# Mutating a minibinder against a ToxN/AbiQ family toxin

The target is a bacterial type III toxin-antitoxin system toxin of the ToxN/AbiQ family.

Target sequence: MEKLNFYYVDFAYTNYLKNAEIEKRGVSRVPNMDYGVSRKRKFLCGVVLQVREMNYYVPVTSFKQQKPDNFLIQADNGQIVASLRFNYMFPVPKSALSLRSIDDEPDRAYRALLAQELRFCIKNQERIQYLAERTYKRVLLGKNPGLVANSCDFLLLEHKCQLWVTQNTDG

Starting binder sequence: GLTEQDQLLLAVAADFLAYLRARGIDPEAISPSSGELYSQYQAFLKQQPPSPEERQAYVDLEKMDDDDLRDVLREVIRRE

Structure prediction before any mutation:
């Protein structure tokens, strides 16, 4: 798989996935990527996993606590500054993505932090991809009800991703 | 203007703020790197389960990191 990078996702697509999860489960674990009361635009790291030609992306968050199904991101000074939480990963088609260019970030300090985070992810890419696959298998196995309840419904979202592609793109 | 979902989010966050205050916990005094705010939210969930209308708002707050959750609590305080 290609080098990891950071991406924004189309809100129409994430809302489509959220609505599908709400209809089936009563709630959705698909992350909110739009503005709410927060002023920061949320973004994804990927590709962390490929299943049946679908690519998975995982939110980059400032959550810093170690959990069984996450990966902690260090800055250059060794401090934990972010994490990838694989229970919130979901498939995204190429047509719903745009690159989060680090060079386009106007705030100098934040731009430097993002560069450090991306370098750390690339350095650990094989570990990240292993952990994403492990979480995928653990959720599908279904023996941990808490993990299943707190994760995206991967099979549902894969089905919806495939439908989105046939309905919304020719490529 | 706030969406209905944003209004529900702020209402649940206000309940969480009341929960913290009842326990003498100042969310501004908690280090954002400690994970304590996340831990307190997990305890809050156990004590105050959501109504059906609130379920997504509860999940949305649970998904937040401590920085985002603090920002929401600050917005609740600002509106008081």
């Amino acid at each position: 798989m290609e080098k990891l990078n950071f991406y924004y996702v189309d809100f129409a697509y994430t809302n489509y996935l959220k609505n599908a999860e709400i209809e089936k489960r009563g709630v959705s674990r698909v992350p909110n990527m739009d503005y709410g009361v927060s002023r920061k635009r949320k973004f994804l790291c990927g590709v962390v996993l490929q299943v049946r030609e679908m690519n998975y992306y995982v939110p980059v968050t400032s959550f810093k606590q170690q959990k069984p199904d996450n990966f902690l991101i260090q800055a250059d000074n060794g401090q934990i500054v972010a994490s990838l939480r694989f229970n919130y990963m979901f498939p995204v088609p190429k047509s719903a993505l745009s690159l989060r260019s680090i060079d386009d970030e106007p705030d100098r300090a934040y731009r430097a932090l993002l560069a450090q985070e991306l370098r750390f992810c690339i350095k650990n890419q094989e570990r990240i991809q292993y952990l994403a696959e492990r979480t995928y298998k653990r959720v599908l196995l279904g023996k941990n009800p808490g993990l299943v309840a707190n994760s995206c419904d991967f099979l549902l979202l894969e089905h919806k991703c495939q439908l989105w592609v046939t309905q919304n793109t020719d490529g | 203007g706030l969406t209905e979902q944003d209004q529900l989010l702020l209402a649940v966050a206000a309940d969480f703020l009341a929960y913290l205050r009842a326990r003498g916990i100042d969310p501004e005094a908690i280090s954002p790197s400690s994970g304590e705010l996340y831990s307190q939210y997990q305890a809050f969930l156990k004590q105050q389960p959501p109504s059906p209308e609130e379920r997504q708002a509860y999940v949305d707050l649970e998904k937040m990191d401590d920085d985002d959750l603090r920002d929401v609590l600050r917005e609740v305080i600002r509106r008081e």

All structures and binding effects described here are computed, not measured.

## 1. Positions 62 and 68

With E to I at position 62 and D to P at position 68, predicted binding suffers badly. In the starting binder, our first baseline, E62 forms a salt bridge with target R29, and D68 with target K42. The variant has no reliable pose. It removes both charges and puts proline in a helix, any of which could be responsible.

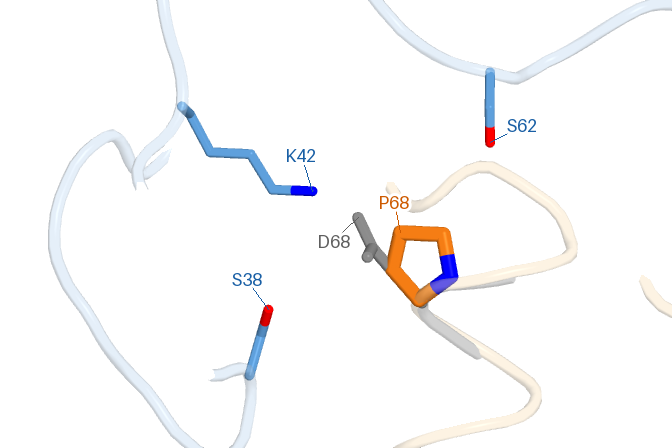
D to P at position 68, overlaid on the baseline pose near target S38, K42 and S62, with the old side chain gray, the new one orange and target residues blue. Dashes in these pictures mark polar contacts in a single prediction; the text follows the consensus of the predictions, so the two can differ.

## 2. Positions 10 and 56

Predicted affinity for the variant with L to I at position 10 and Q to E at position 56 goes down. Baseline L10 rests against target V37, while binder Q56 hydrogen bonds to the backbone of target S28. Glutamate lacks glutamine's hydrogen bond donor, and isoleucine changes the packing shape, but no dependable pose emerges to show which matters.

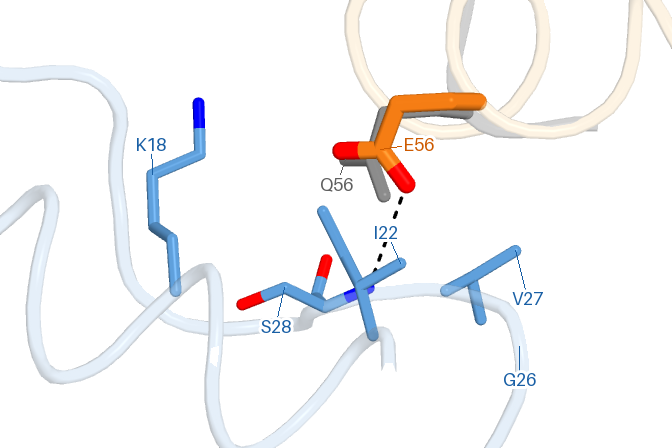
Q to E at position 56, near target I22, V27 and S28.

## 3. Positions 10 and 59

Versus the baseline, the variant with L to M at position 10 and V to F at position 59 is predicted to be the weaker binder. Binder L10 normally meets target V37, and binder V59 nestles against target V27 and R29. Phenylalanine may be too bulky there, though the new pose is uncertain and neither mutation is tested alone.

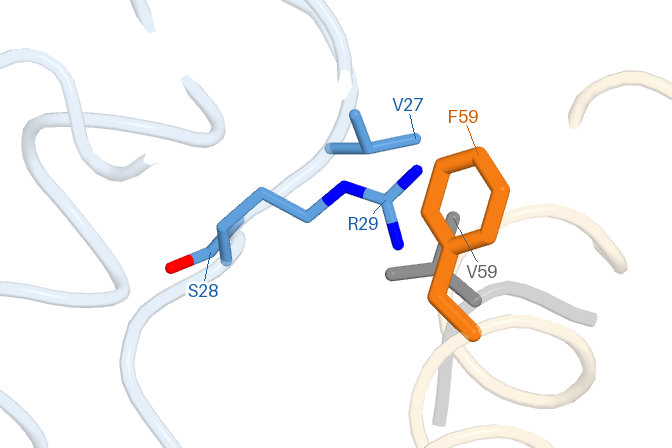
V to F at position 59, beside target V27, S28 and R29.

## 4. Position 65

For D to G at position 65, the predicted outcome is a gain of affinity. D65, in a binder loop, hydrogen bonds to target S62 and lies against F63, whereas glycine only grazes them. Binder D67 also loses its hydrogen bond to target S62.

In exchange, binder L2 and D6 reach target V37, and the backbone of binder K63 bonds to target R85. Glycine's small size and flexibility may let the binder settle more comfortably. This variant becomes the baseline.

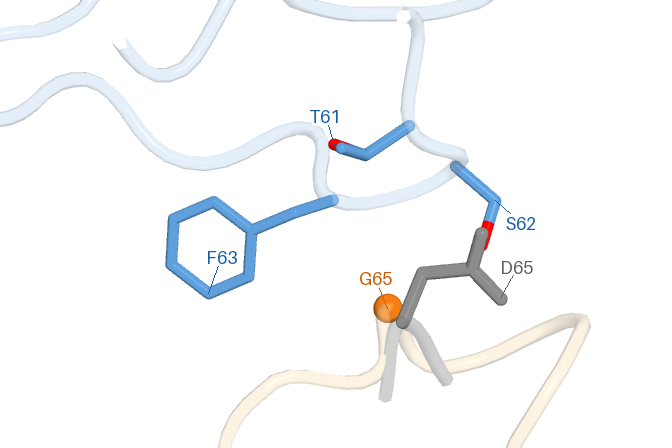
D to G at position 65, beside target T61, S62 and F63.

## 5. Positions 5 and 63

With Q to E at position 5 and K to M at position 63, predicted binding improves greatly. K63, in the binder's third helix, hydrogen bonds with target V30 and R85 and touches Y88. Methionine instead lies against target R29, P31 and Y88, plausibly fitting their nonpolar surfaces while removing a positive charge near arginines. Binder position 5 goes from no lasting contact to brushing target N32.

Binder L9 and D60 now meet target Y35, and D60 forms a salt bridge with target K18. Binder L2 and D6 leave target V37, and binder D67 loses a salt bridge with target K64. The mutations share the credit, and both enter the baseline.

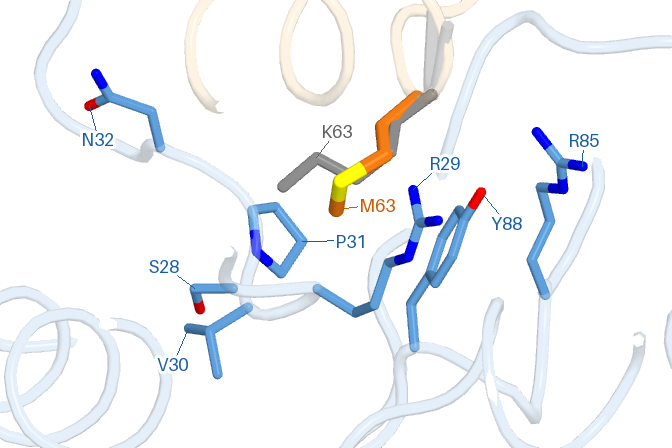
K to M at position 63, among target R29, P31, R85 and Y88.

## 6. Positions 62 and 65

Predicted affinity for the variant with E to Y at position 62 and G to L at position 65 drops sharply, and it cannot be placed reliably. Tyrosine cannot replace the salt bridge to target R29, and leucine may crowd the loop where the backbone of binder G65 now bonds to target T61.

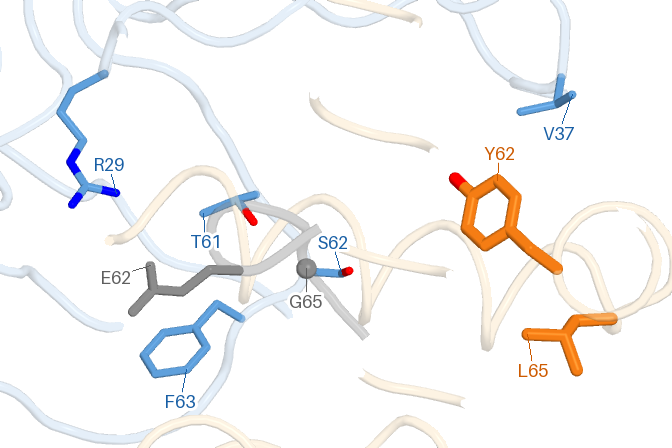
E to Y at position 62 and G to L at position 65, overlaid on the baseline pose near target R29, T61, S62 and F63.

## 7. Positions 30 and 65

Against the baseline, the variant with I to V at position 30 and G to D at position 65 is expected to bind more weakly. Binder position 30 has no stable target contact either way. Aspartate restores its hydrogen bonds to target S62, but binder L9 and D60 come away from target Y35. As in variant 4, extra local hydrogen bonds need not mean a better interface overall.

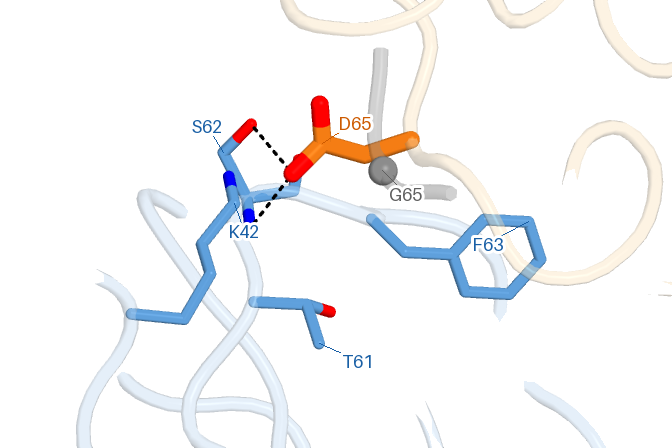
G to D at position 65, near target K42, T61, S62 and F63.

## 8. Positions 60 and 65

For D to N at position 60 with G to D at position 65, the prediction is a loss of affinity. Neutral asparagine gives up the salt bridge to target K18 and the packing against Y35, only skimming N32. Binder D65 again bonds to target S62, while the backbones of binder D66 and D67 stop doing so. Either mutation could contribute.

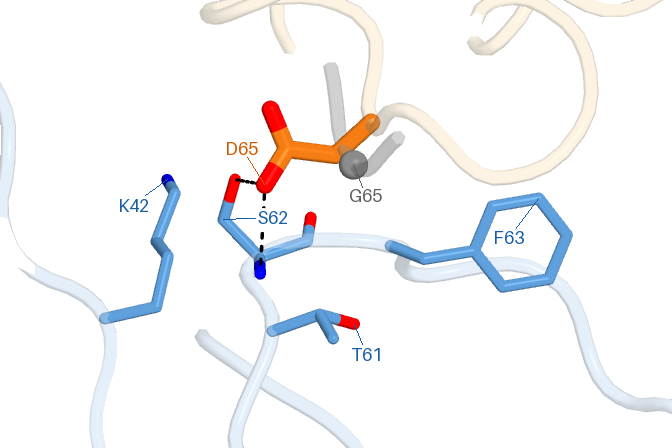
G to D at position 65, with target K42, T61, S62 and F63.

## 9. Position 56

With Q to R at position 56, modelled binding suffers severely. Baseline Q56 fits against target I22 and S28 and bonds to the S28 backbone. The variant yields no trustworthy pose. Arginine may be too long for this spot, and it brings positive charge near target K18.

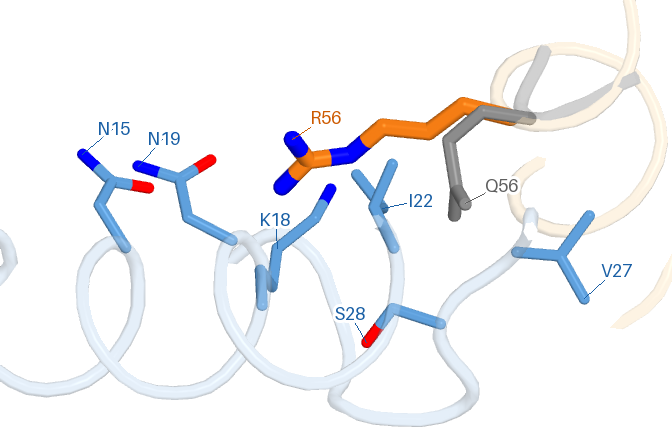
Q to R at position 56, overlaid on the baseline pose near target K18, I22 and S28.

## 10. Positions 35 and 60

Predicted affinity for the variant with G to M at position 35 and D to M at position 60 falls steeply. Binder M35 adds packing against target F63 and Q65, where glycine made little contact. Binder M60 trades target K18 and Y35 for N32, and binder L9 and M64 also lose Y35. This echoes variant 8 and suggests that D60 matters, although replacing a loop glycine may carry its own cost.

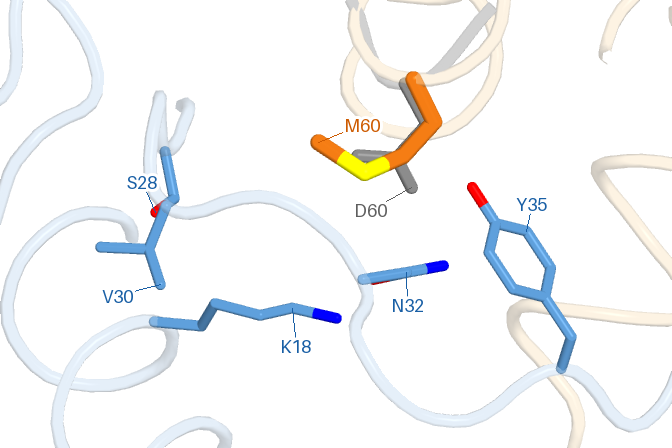
D to M at position 60, near target K18, N32 and Y35.

## 11. Position 56

Versus the baseline, the variant with Q to D at position 56 is predicted to be a far weaker binder. Its pose is unresolved, but aspartate is shorter than glutamine and lacks the amide, so it probably cannot keep the same contacts with target I22 and S28. A negative charge near target K18 does not appear to compensate.

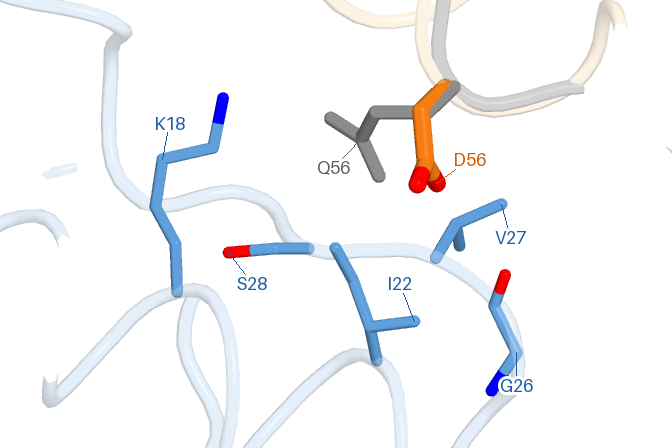
Q to D at position 56, overlaid on the baseline pose near target K18, I22 and S28.

## 12. Position 66

For D to H at position 66, the predicted outcome is essentially no change in affinity. Both residues, at the start of the binder's fourth helix, bond to target S62 through their backbone, which may explain why the swap matters little. The baseline keeps D66.

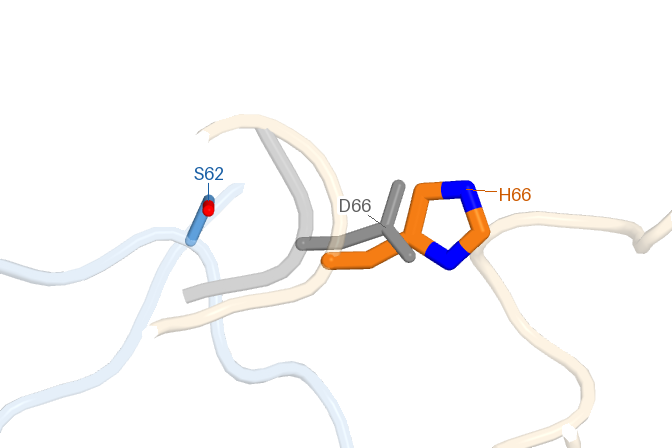
D to H at position 66, beside target S62.

## 13. Position 56

With Q to A at position 56, computed binding suffers heavily, and no convincing pose is found. Alanine suits a helix and adds neither bulk nor charge. The likely cause is therefore the loss of glutamine's own contacts with target I22 and S28.

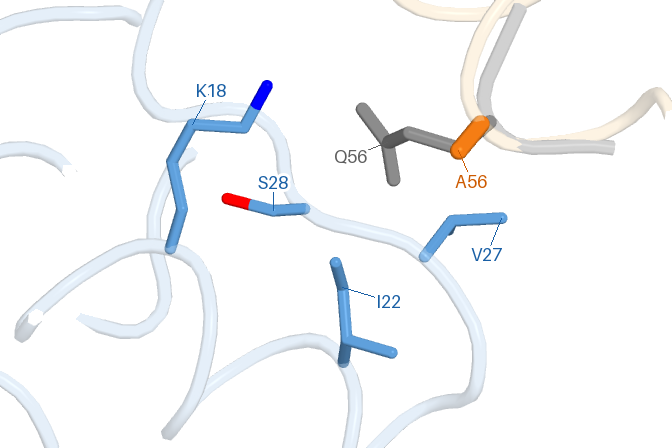
Q to A at position 56, overlaid on the baseline pose near target I22, V27 and S28.

## 14. Positions 56 and 65

Predicted affinity for the variant with Q to F at position 56 and G to Q at position 65 goes far down. Phenylalanine's side chain cannot hydrogen bond to target S28, and glutamine may disturb the binder loop beside target T61. With paired mutations and an uncertain pose, these explanations remain tentative.

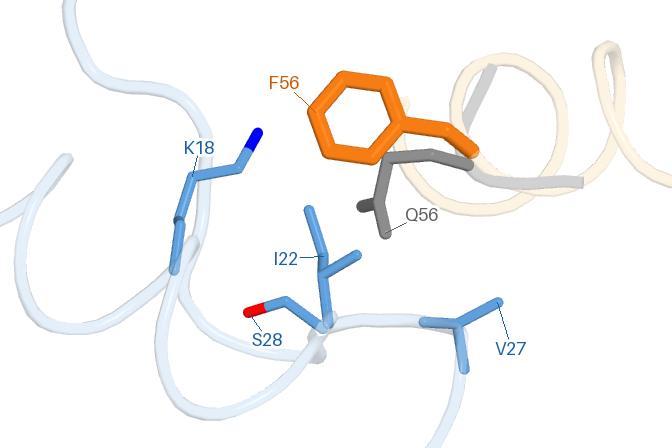
Q to F at position 56, overlaid on the baseline pose near target I22, V27 and S28.

## 15. Positions 6 and 34

Compared with the baseline, the variant with D to P at position 6 and S to M at position 34 is expected to be the weaker binder. Proline loses the hydrogen bond from binder D6 to the backbone of target G36 and may distort the first helix. Methionine loses serine's faint contact with target Q65.

Elsewhere, binder Y38 leaves target F63 and the salt bridge from binder D60 to target K18 breaks. New contacts with target Q65 and S62 apparently do not make up the difference.

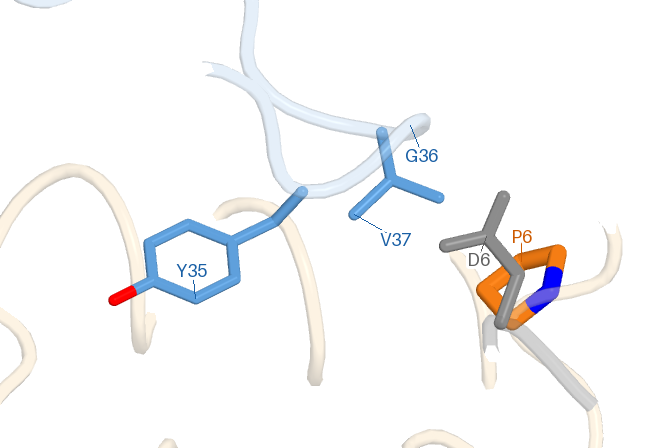
D to P at position 6, beside target Y35, G36 and V37.

## What the predictions favor

The best design is variant 5, with Q to E at position 5, K to M at position 63 and D to G at position 65. It has a confidently modelled interface and is predicted to bind far better than the start.

Final binder sequence: GLTEEDQLLLAVAADFLAYLRARGIDPEAISPSSGELYSQYQAFLKQQPPSPEERQAYVDLEMMGDDDLRDVLREVIRRE

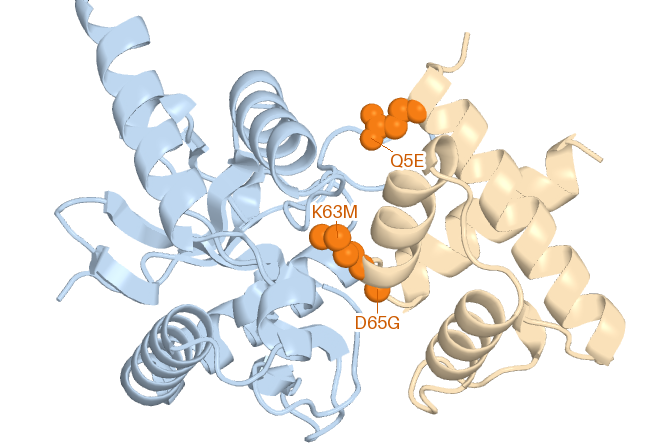
The final complex, with the target pale blue, the binder pale orange and the mutated side chains as orange spheres.

The predictions favor an interface centered on the binder's third helix. Glutamine at position 56, against target I22 and S28, is the clearest preference. The best design also places a compact valine at 59 against target V27 and R29, and methionine at 63 against target R29, P31 and Y88. Acidic binder residues at 60, 62 and 68 pair with target K18, R29 and K42 respectively. Apart from Q56, these choices are tested only in paired mutations.

Around that core, the models favor glycine at binder position 65, with backbone hydrogen bonds to target T61 and S62, and nonpolar binder residues at 9, 10 and 64 to cover target Y35 and V37. Binder position 66 tolerates histidine. The predictions argue against replacing Q56 or restoring aspartate at 65 and, less certainly, against other side chains at 65, removing the salt-bridging acids or putting proline in the contacting helices.